# A minibinder on the surface of a 4Fe-4S ferredoxin

The binder covered a patch of a Chloroflexota 4Fe-4S ferredoxin formed by two helical stretches and the loops beside them, where exposed hydrophobic side chains lay among charged ones. It was a 70-residue minibinder that approached mainly with its first two helices. All structures and outcomes here were computed, and none was measured.

Target sequence: MNGMLSVDAKKCMGCYACEIACKEVHGIPPEKLSWIKVVRSDAASSEAEKRGHYLLMVCVHCASPPCVEACPEGVIAQREDGIVLIDSADCTGCELCMEACPYGAIFFSEEDGVAFKCDLCLERVERELWPSCVQHCFAQAFCFEPVG

Starting binder: QRFKYFLEYFKEYYEKYEINDDGFMAFLASLVRTGANKEEVVDYFFEQVDFDGFSKEEMIKKLENFIKLR

The predicted pose of the binder on its target:
Amino acid sequence: MNGMLSVDAKKCMGCYACEIACKEVHGIPPEKLSWIKVVRSDAASSEAEKRGHYLLMVCVHCASPPCVEACPEGVIAQREDGIVLIDSADCTGCELCMEACPYGAIFFSEEDGVAFKCDLCLERVERELWPSCVQHCFAQAFCFEPVG
Amino acid sequence: QRFKYFLEYFKEYYEKYEINDDGFMAFLASLVRTGANKEEVVDYFFEQVDFDGFSKEEMIKKLENFIKLR
Repeated sequence: MNGMLSVDAKKCMGCYACEIACKEVHGIPPEKLSWIKVVRSDAASSEAEKRGHYLLMVCVHCASPPCVEACPEGVIAQREDGIVLIDSADCTGCELCMEACPYGAIFFSEEDGVAFKCDLCLERVERELWPSCVQHCFAQAFCFEPVG
Repeated sequence: QRFKYFLEYFKEYYEKYEINDDGFMAFLASLVRTGANKEEVVDYFFEQVDFDGFSKEEMIKKLENFIKLR
């Protein structure tokens, strides 16, 4: 397993509950980006392709996170439990971490000039609850494996 | 009312992303599986979306069956 979270995008039904759950738990307003993104790969499909093909741009909290190595300011760190966090308040906006992430799971706030990413719902996970996106995925497209 | 928060956001997603029937049902099912009352969920959303030929009771039954099969 490459990280604490894995995704089987073939199971995705395109309901976007994971994005909404992410906004709800983190207090993200409706017009701002969630810290997870669902992308539909085909816009016009036949009946056999109605489910579409979805990409889920989600941080898996890598065992060997390339974003940590890529950050010249040292504002991205992996905790002992494996959770990878960014201190966006100290981010300089160089975007190198975004280029380093193989999952496209680090996003940029043009308004604030900083990168941001999923925190694996740290407060929930510390309470032995699932990340909110995992809990709300009826299709069960996520697999969550705490390392600690 | 936590599920109403989700439904308000979903309305924008439904229009923006052209969510199909399976995606719509999976969204409602996720709310019910996480604690929402299925009749209240359907009532709230039924006023927002036109379901030609379906009564509210028929929609509740479709949702129940969708959840059961998965």

A script chose the swaps, and each step was compared with the incumbent, the best design up to that point.

## Step 1: Y13H

Y13H made predicted affinity fall sharply. In the binder's first helix, Tyr13 had rested against target Tyr16, Glu19 and Ile20 while hydrogen bonding to Glu19 and Lys23. Histidine kept only the Ile20 contact, probably because its shorter side chain could not reach the polar partners of the tyrosine hydroxyl.

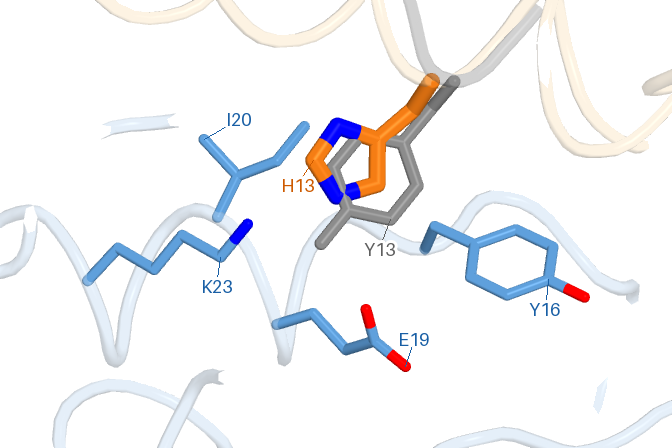
Y13H beside target Tyr16, Glu19, Ile20 and Lys23, with the old side chain gray, the new one orange and target residues blue. Throughout, dashed lines are the polar contacts of just the one model drawn; only those that persist from model to model count as bonds in the text.

## Step 2: F10L

F10L came out behind in the prediction. One helical turn from the previous position, binder Phe10 had leaned on target Ile20, which leucine only grazed. The broad ring apparently covered this hydrophobic side chain better than a smaller, branched group could.

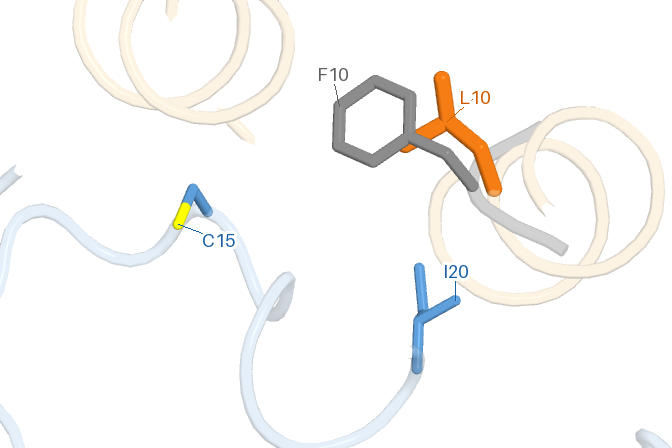
F10L with target Cys15 and Ile20.

## Step 3: F6W/F10W/D22F

With F6W/F10W/D22F, predicted binding was reduced. Binder Trp6 kept the old contacts with target Ile20, Ala21, Glu24 and His136, adding Ala17 and a hydrogen bond to Glu24. Binder Trp10 stayed on Ile20, while Phe22, in the second helix, reached target Met13 and Arg51. These richer contacts did not explain the loss. The tryptophans may have been too bulky, but neither was tested alone.

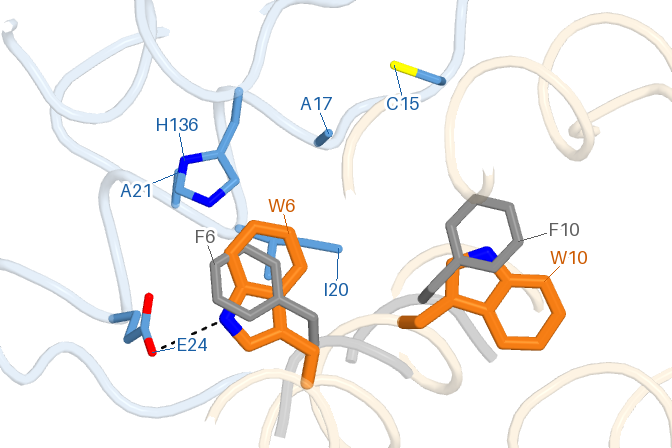
F6W and F10W among target Ala17, Ile20, Ala21, Glu24 and His136.

## Step 4: D22L

D22L was expected to enhance affinity, and it became the incumbent. Binder Asp22 had hardly reached target Met13, whereas leucine settled against it. A nonpolar side chain is a natural partner for methionine, and the swap probably also spared the cost of stripping water from a carboxylate.

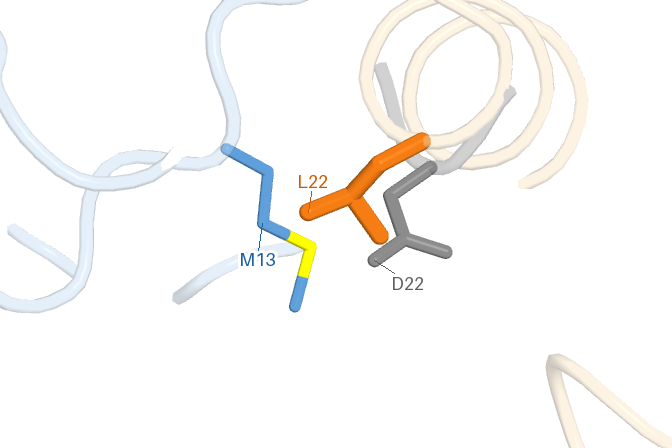
D22L next to target Met13.

## Step 5: R33M

Predicted binding was essentially unchanged by R33M, so the swap was not kept. Arginine and methionine at this second-helix position both lay against target Phe138, suggesting that the long side chain mattered more than its charge. Elsewhere, binder Asn20 regained a hydrogen bond to the backbone of target Lys50, without evident benefit.

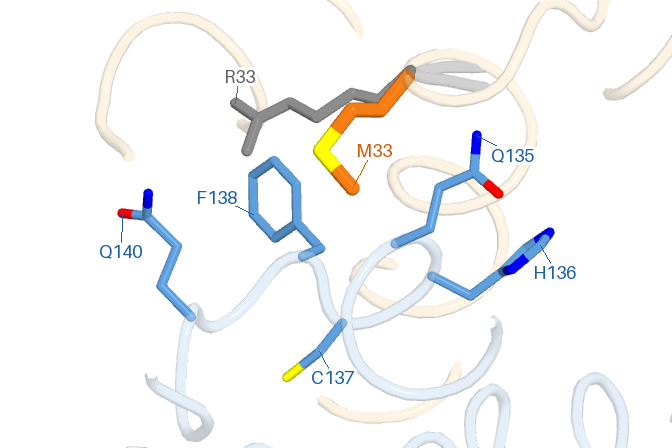
R33M near target Gln135, His136, Phe138 and Gln140.

## Step 6: F6D

F6D came out far behind in the prediction, and the binder could no longer be placed reliably. Its Phe6 had nestled among target Ile20, Ala21, Glu24 and His136. Aspartate presumably left that hydrophobic space unfilled while bringing a negative charge close to Glu24.

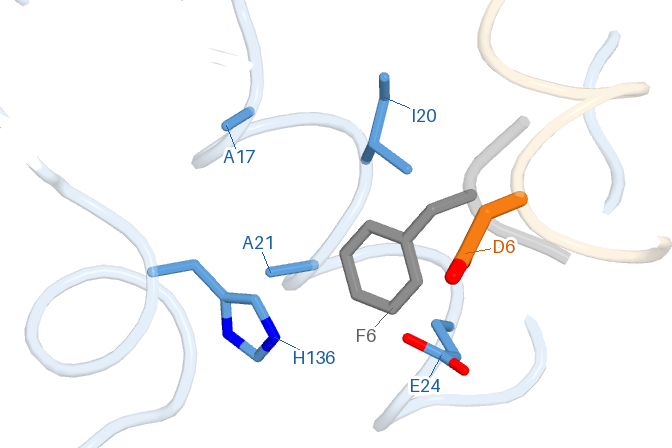
F6D amid target Ala17, Ile20, Ala21, Glu24 and His136.

## Step 7: A26V/F27Y/A29I

Predicted affinity dropped steeply with A26V/F27Y/A29I, leaving the binding geometry uncertain. In the incumbent's second helix, Ala26 met target Met13 and Cys15, Phe27 met Ala17 and Ile20, and Ala29 met Phe138. Every swap enlarged a side chain on this close-fitting face, so crowding was plausible, though no single culprit could be identified.

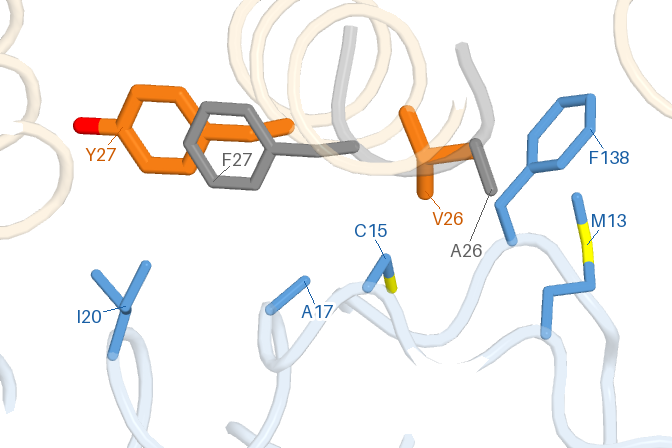
A26V and F27Y facing target Met13, Cys15, Ala17, Ile20 and Phe138.

## Step 8: R2K/F10I/F66R

R2K/F10I/F66R was expected to reduce affinity greatly. Binder Lys2 touched target Glu24, where arginine had only skimmed His136, and binder Ile10 still met Ile20. In the fourth helix, Arg66 gave up most of the phenylalanine's contact with target Phe138. Binder Ile67 also left Phe138, Ala26 left target Cys15, and Ser30 lost its hydrogen bond to the target His136 backbone. The hydrophobic cluster around Phe138 may have loosened, but the swaps could not be judged separately.

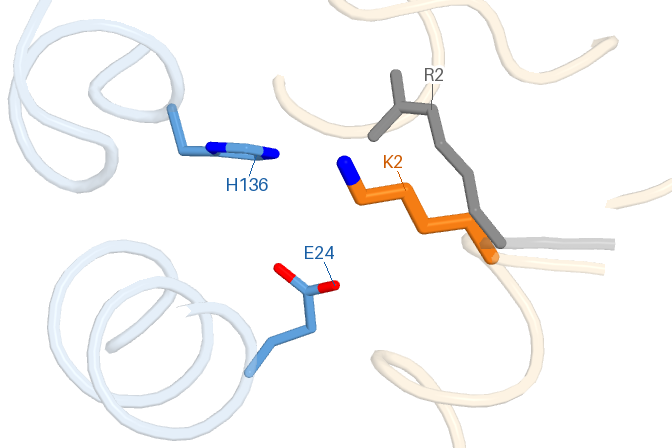
R2K near target Glu24 and His136.

## Step 9: Y9F/I19K/A26E

For Y9F/I19K/A26E, predicted binding was greatly reduced, and no dependable arrangement of the complex emerged. Binder Tyr9 had lain against target Ile20, Lys23, Pro29 and Pro30 and hydrogen bonded to the Ile28 backbone, which phenylalanine's side chain cannot do. The other swaps put charges where binder Ile19 had met target Tyr16 and where binder Ala26 had met Met13 and Cys15. Any of these changes could have been costly.

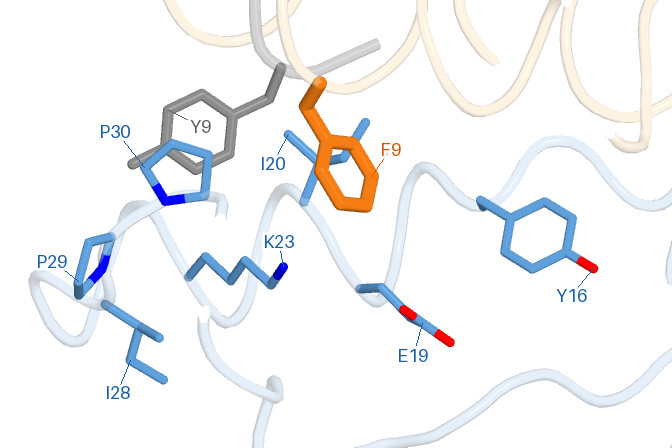
Y9F, with the variant laid onto the earlier design's pose, near target Ile20, Lys23, Ile28, Pro29 and Pro30.

## Step 10: Y5N/Y17M/R70Q

Y5N/Y17M/R70Q finished behind the incumbent in the prediction. Binder Tyr5 had hydrogen bonded to the backbone of target Lys23, Glu24 and Ile28, but asparagine merely brushed Glu24. Binder Met17 stayed against target Tyr16 without the former backbone hydrogen bond to Arg40, and Gln70 remained on target Phe138. The lost polar contacts may have contributed, although their individual worth was unresolved.

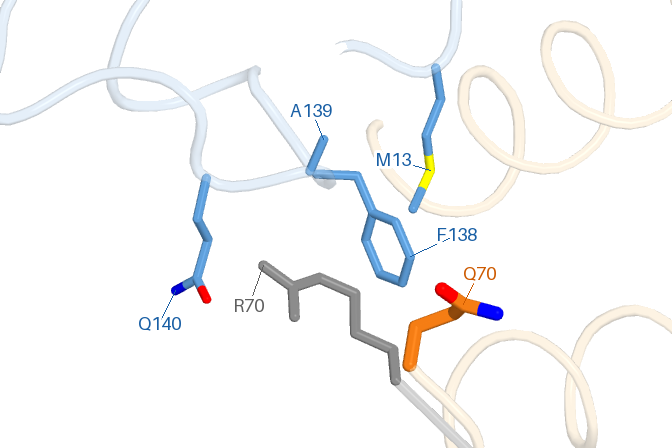
R70Q beside target Met13, Phe138, Ala139 and Gln140.

## Step 11: R70N

R70N left predicted binding about the same and was not adopted. The binder's terminal arginine had rested on target Phe138. Asparagine touched both Phe138 and Met13, while binder Arg33 gained a hydrogen bond to the Phe138 backbone. In this design, the terminal charge seemed dispensable, or the new contacts made up for it.

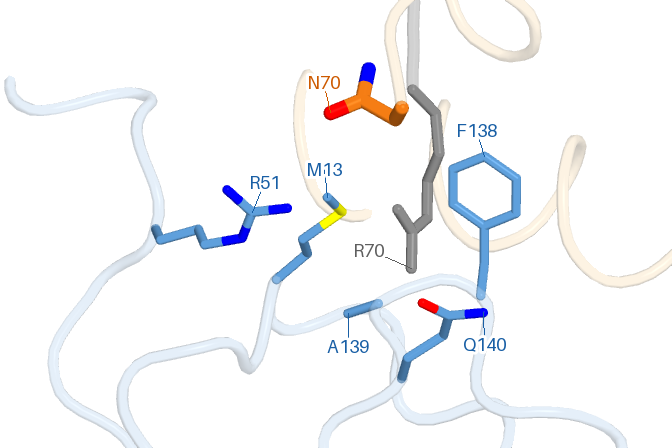
R70N with target Met13, Arg51, Phe138 and Gln140.

## Step 12: Y5K/E12Y/R33M

Predicted affinity rose with Y5K/E12Y/R33M, and all three swaps passed into the new incumbent. Binder Lys5 gave up the tyrosine's backbone hydrogen bonds but lay against target Glu24, a suitable neighbor for a positive charge. Binder Glu12 had scarcely touched target Pro30, whereas tyrosine covered Pro30 and Glu31. Aromatic rings stack well on proline, and the swap also removed an acid near Glu31.

Binder Met33 stayed on target Phe138, although Ile67 lost its contact there and Ser30 lost its hydrogen bond to target His136. Since R33M alone had been neutral, the gain probably involved position 5, position 12 or both.

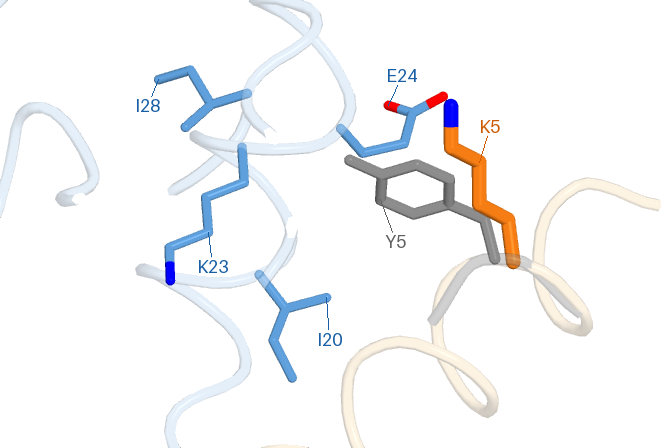
Y5K alongside target Ile20, Lys23, Glu24 and Ile28.

## Step 13: N20S/K38S/I60L

N20S/K38S/I60L was expected to reduce affinity. In the binder, loop position 20 remained at the fringe of target Met13, with serine also grazing Lys50, and positions 38 and 60 had no consistent target contact before or after. These local contacts explained little. However, binder Phe66 and Arg70 both came away from target Phe138, so the swaps may have shifted the binder's own packing.

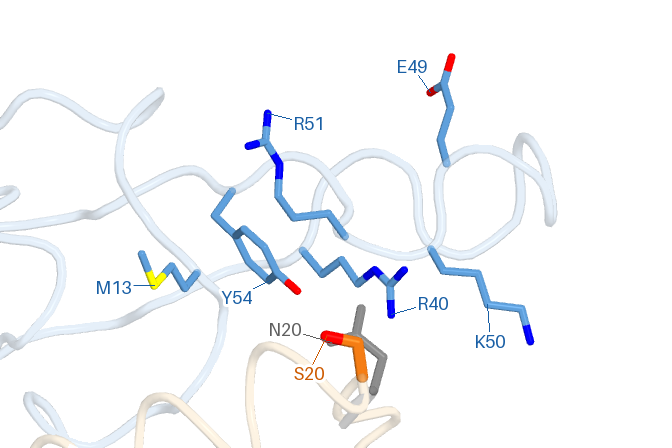
N20S near target Met13, Arg40, Lys50 and Arg51.

## Step 14: K5I/Y12W/A29I

After K5I/Y12W/A29I, predicted affinity fell. Binder Ile5 made only a glancing contact with target Glu24 and lacked lysine's complementary charge. Binder Trp12 still covered target Pro30 and Glu31, and Ile29 still met target Phe138. Meanwhile, binder Arg70 lost its hydrogen bond to the Phe138 backbone and its contact with target Gln140. The penalty could have arisen at either end of the interface.

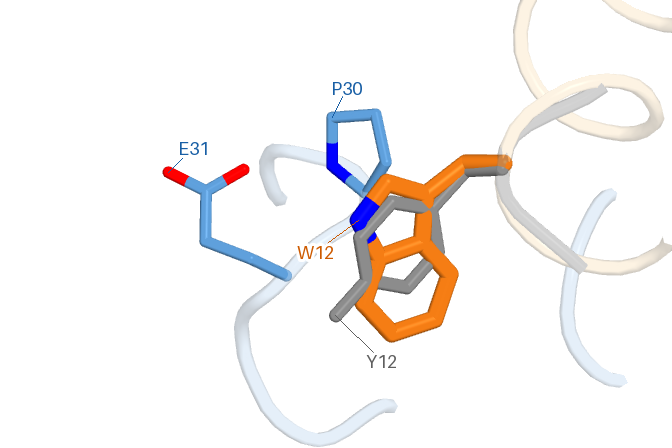
Y12W over target Pro30 and Glu31.

## Step 15: A26R/A29F/F66Q

A26R/A29F/F66Q was expected to reduce affinity substantially. Binder Arg26 kept the alanine's contacts with target Met13 and Cys15 and extended to Phe138, which binder Phe29 and Gln66 also touched. Binder Met33 and Arg70, however, lost their packing against that ring. Larger side chains replacing the alanines may have displaced these neighbors, though the loss of the ring at position 66 could also have mattered.

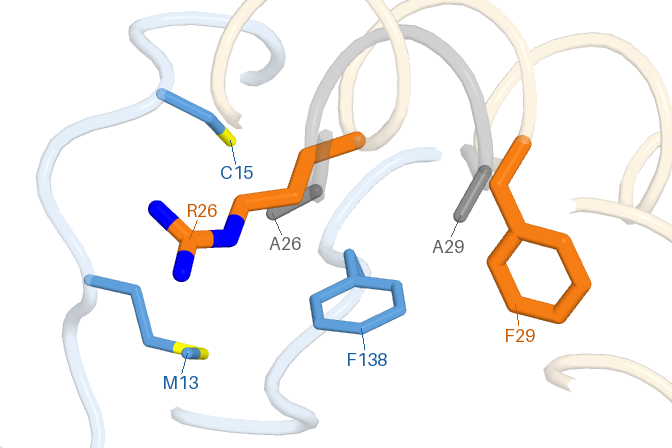
A26R and A29F against target Met13, Cys15 and Phe138.

## Step 16: R70Q

With R70Q alone, predicted binding was reduced. In this incumbent, Arg70 hydrogen bonded to the backbone of target Phe138 and lay against both Phe138 and Gln140. Glutamine kept only the packing on Phe138, and new contacts from binder Tyr9, Gly23 and Ile67 evidently did not compensate. The neutral R70N result had come when arginine lacked that hydrogen bond, so its value probably depended on the surrounding design.

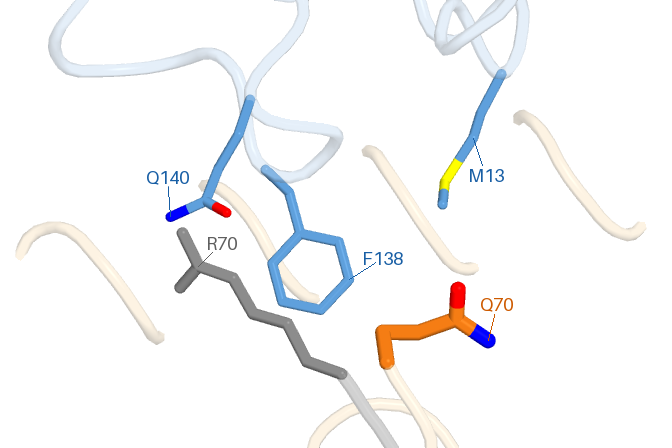
R70Q near target Met13, Phe138 and Gln140.

## Step 17: Y12M/A26R/R70K

Y12M/A26R/R70K came out a long way behind in the prediction, with the binder's position too uncertain to read new contacts. The swaps removed the ring covering target Pro30 and Glu31, put a long charged chain beside target Met13 and Cys15, and replaced the arginine bonded to the target Phe138 backbone. Crowding at binder position 26 would fit the earlier results, but it was never isolated.

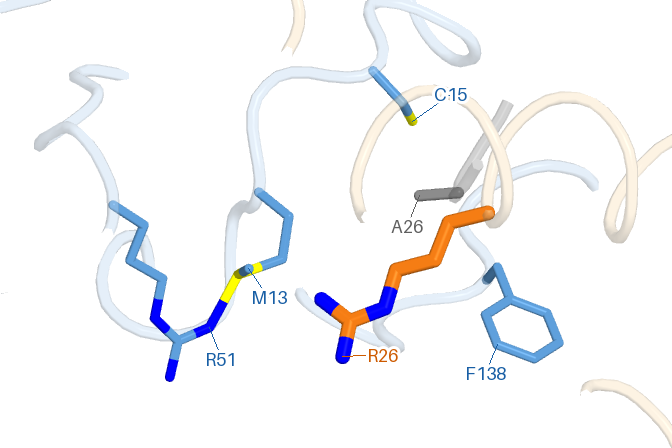
A26R with target Met13, Cys15, Arg51 and Phe138.

## The resulting design and what this target wants

The best design was the one from step 12, carrying Y5K/E12Y/D22L/R33M. It came out far ahead of the start in the prediction, and its interface was modelled with confidence.

Final binder: QRFKKFLEYFKYYYEKYEINDLGFMAFLASLVMTGANKEEVVDYFFEQVDFDGFSKEEMIKKLENFIKLR

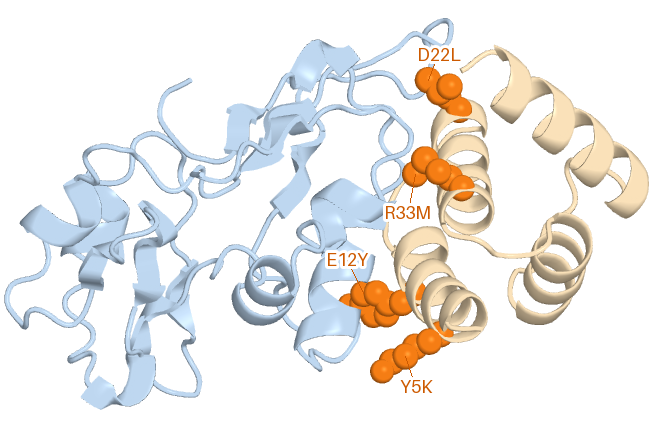
The whole final complex, with the target pale blue, the binder pale orange and side chains that differ from the start as orange spheres.

The predictions favored an aromatic binder face around target Ile20, made of Phe6, Tyr9, Phe10, Tyr13 and Phe27. Single swaps supported phenylalanine at 6 and 10, and tyrosine at 13, where the hydroxyl could reach target Glu19 and Lys23. Binder Tyr17 and Ile19 covered target Tyr16. At the edge, the favored design placed Arg2 and Lys5 by target Glu24 and Tyr12 over target Pro30, though none was tested alone.

Target Met13 favored leucine over aspartate at binder position 22. Target Phe138 was surrounded by binder Ala29, Met33, Phe66 and Arg70. Position 33 accepted methionine or arginine, while arginine outdid glutamine at 70 in the final design.

The predictions argued against an acid at binder position 6 and against shrinking the side chains at 10 or 13. They also favored keeping alanine at 26 and 29, since every design that enlarged either fared worse, although always alongside other swaps.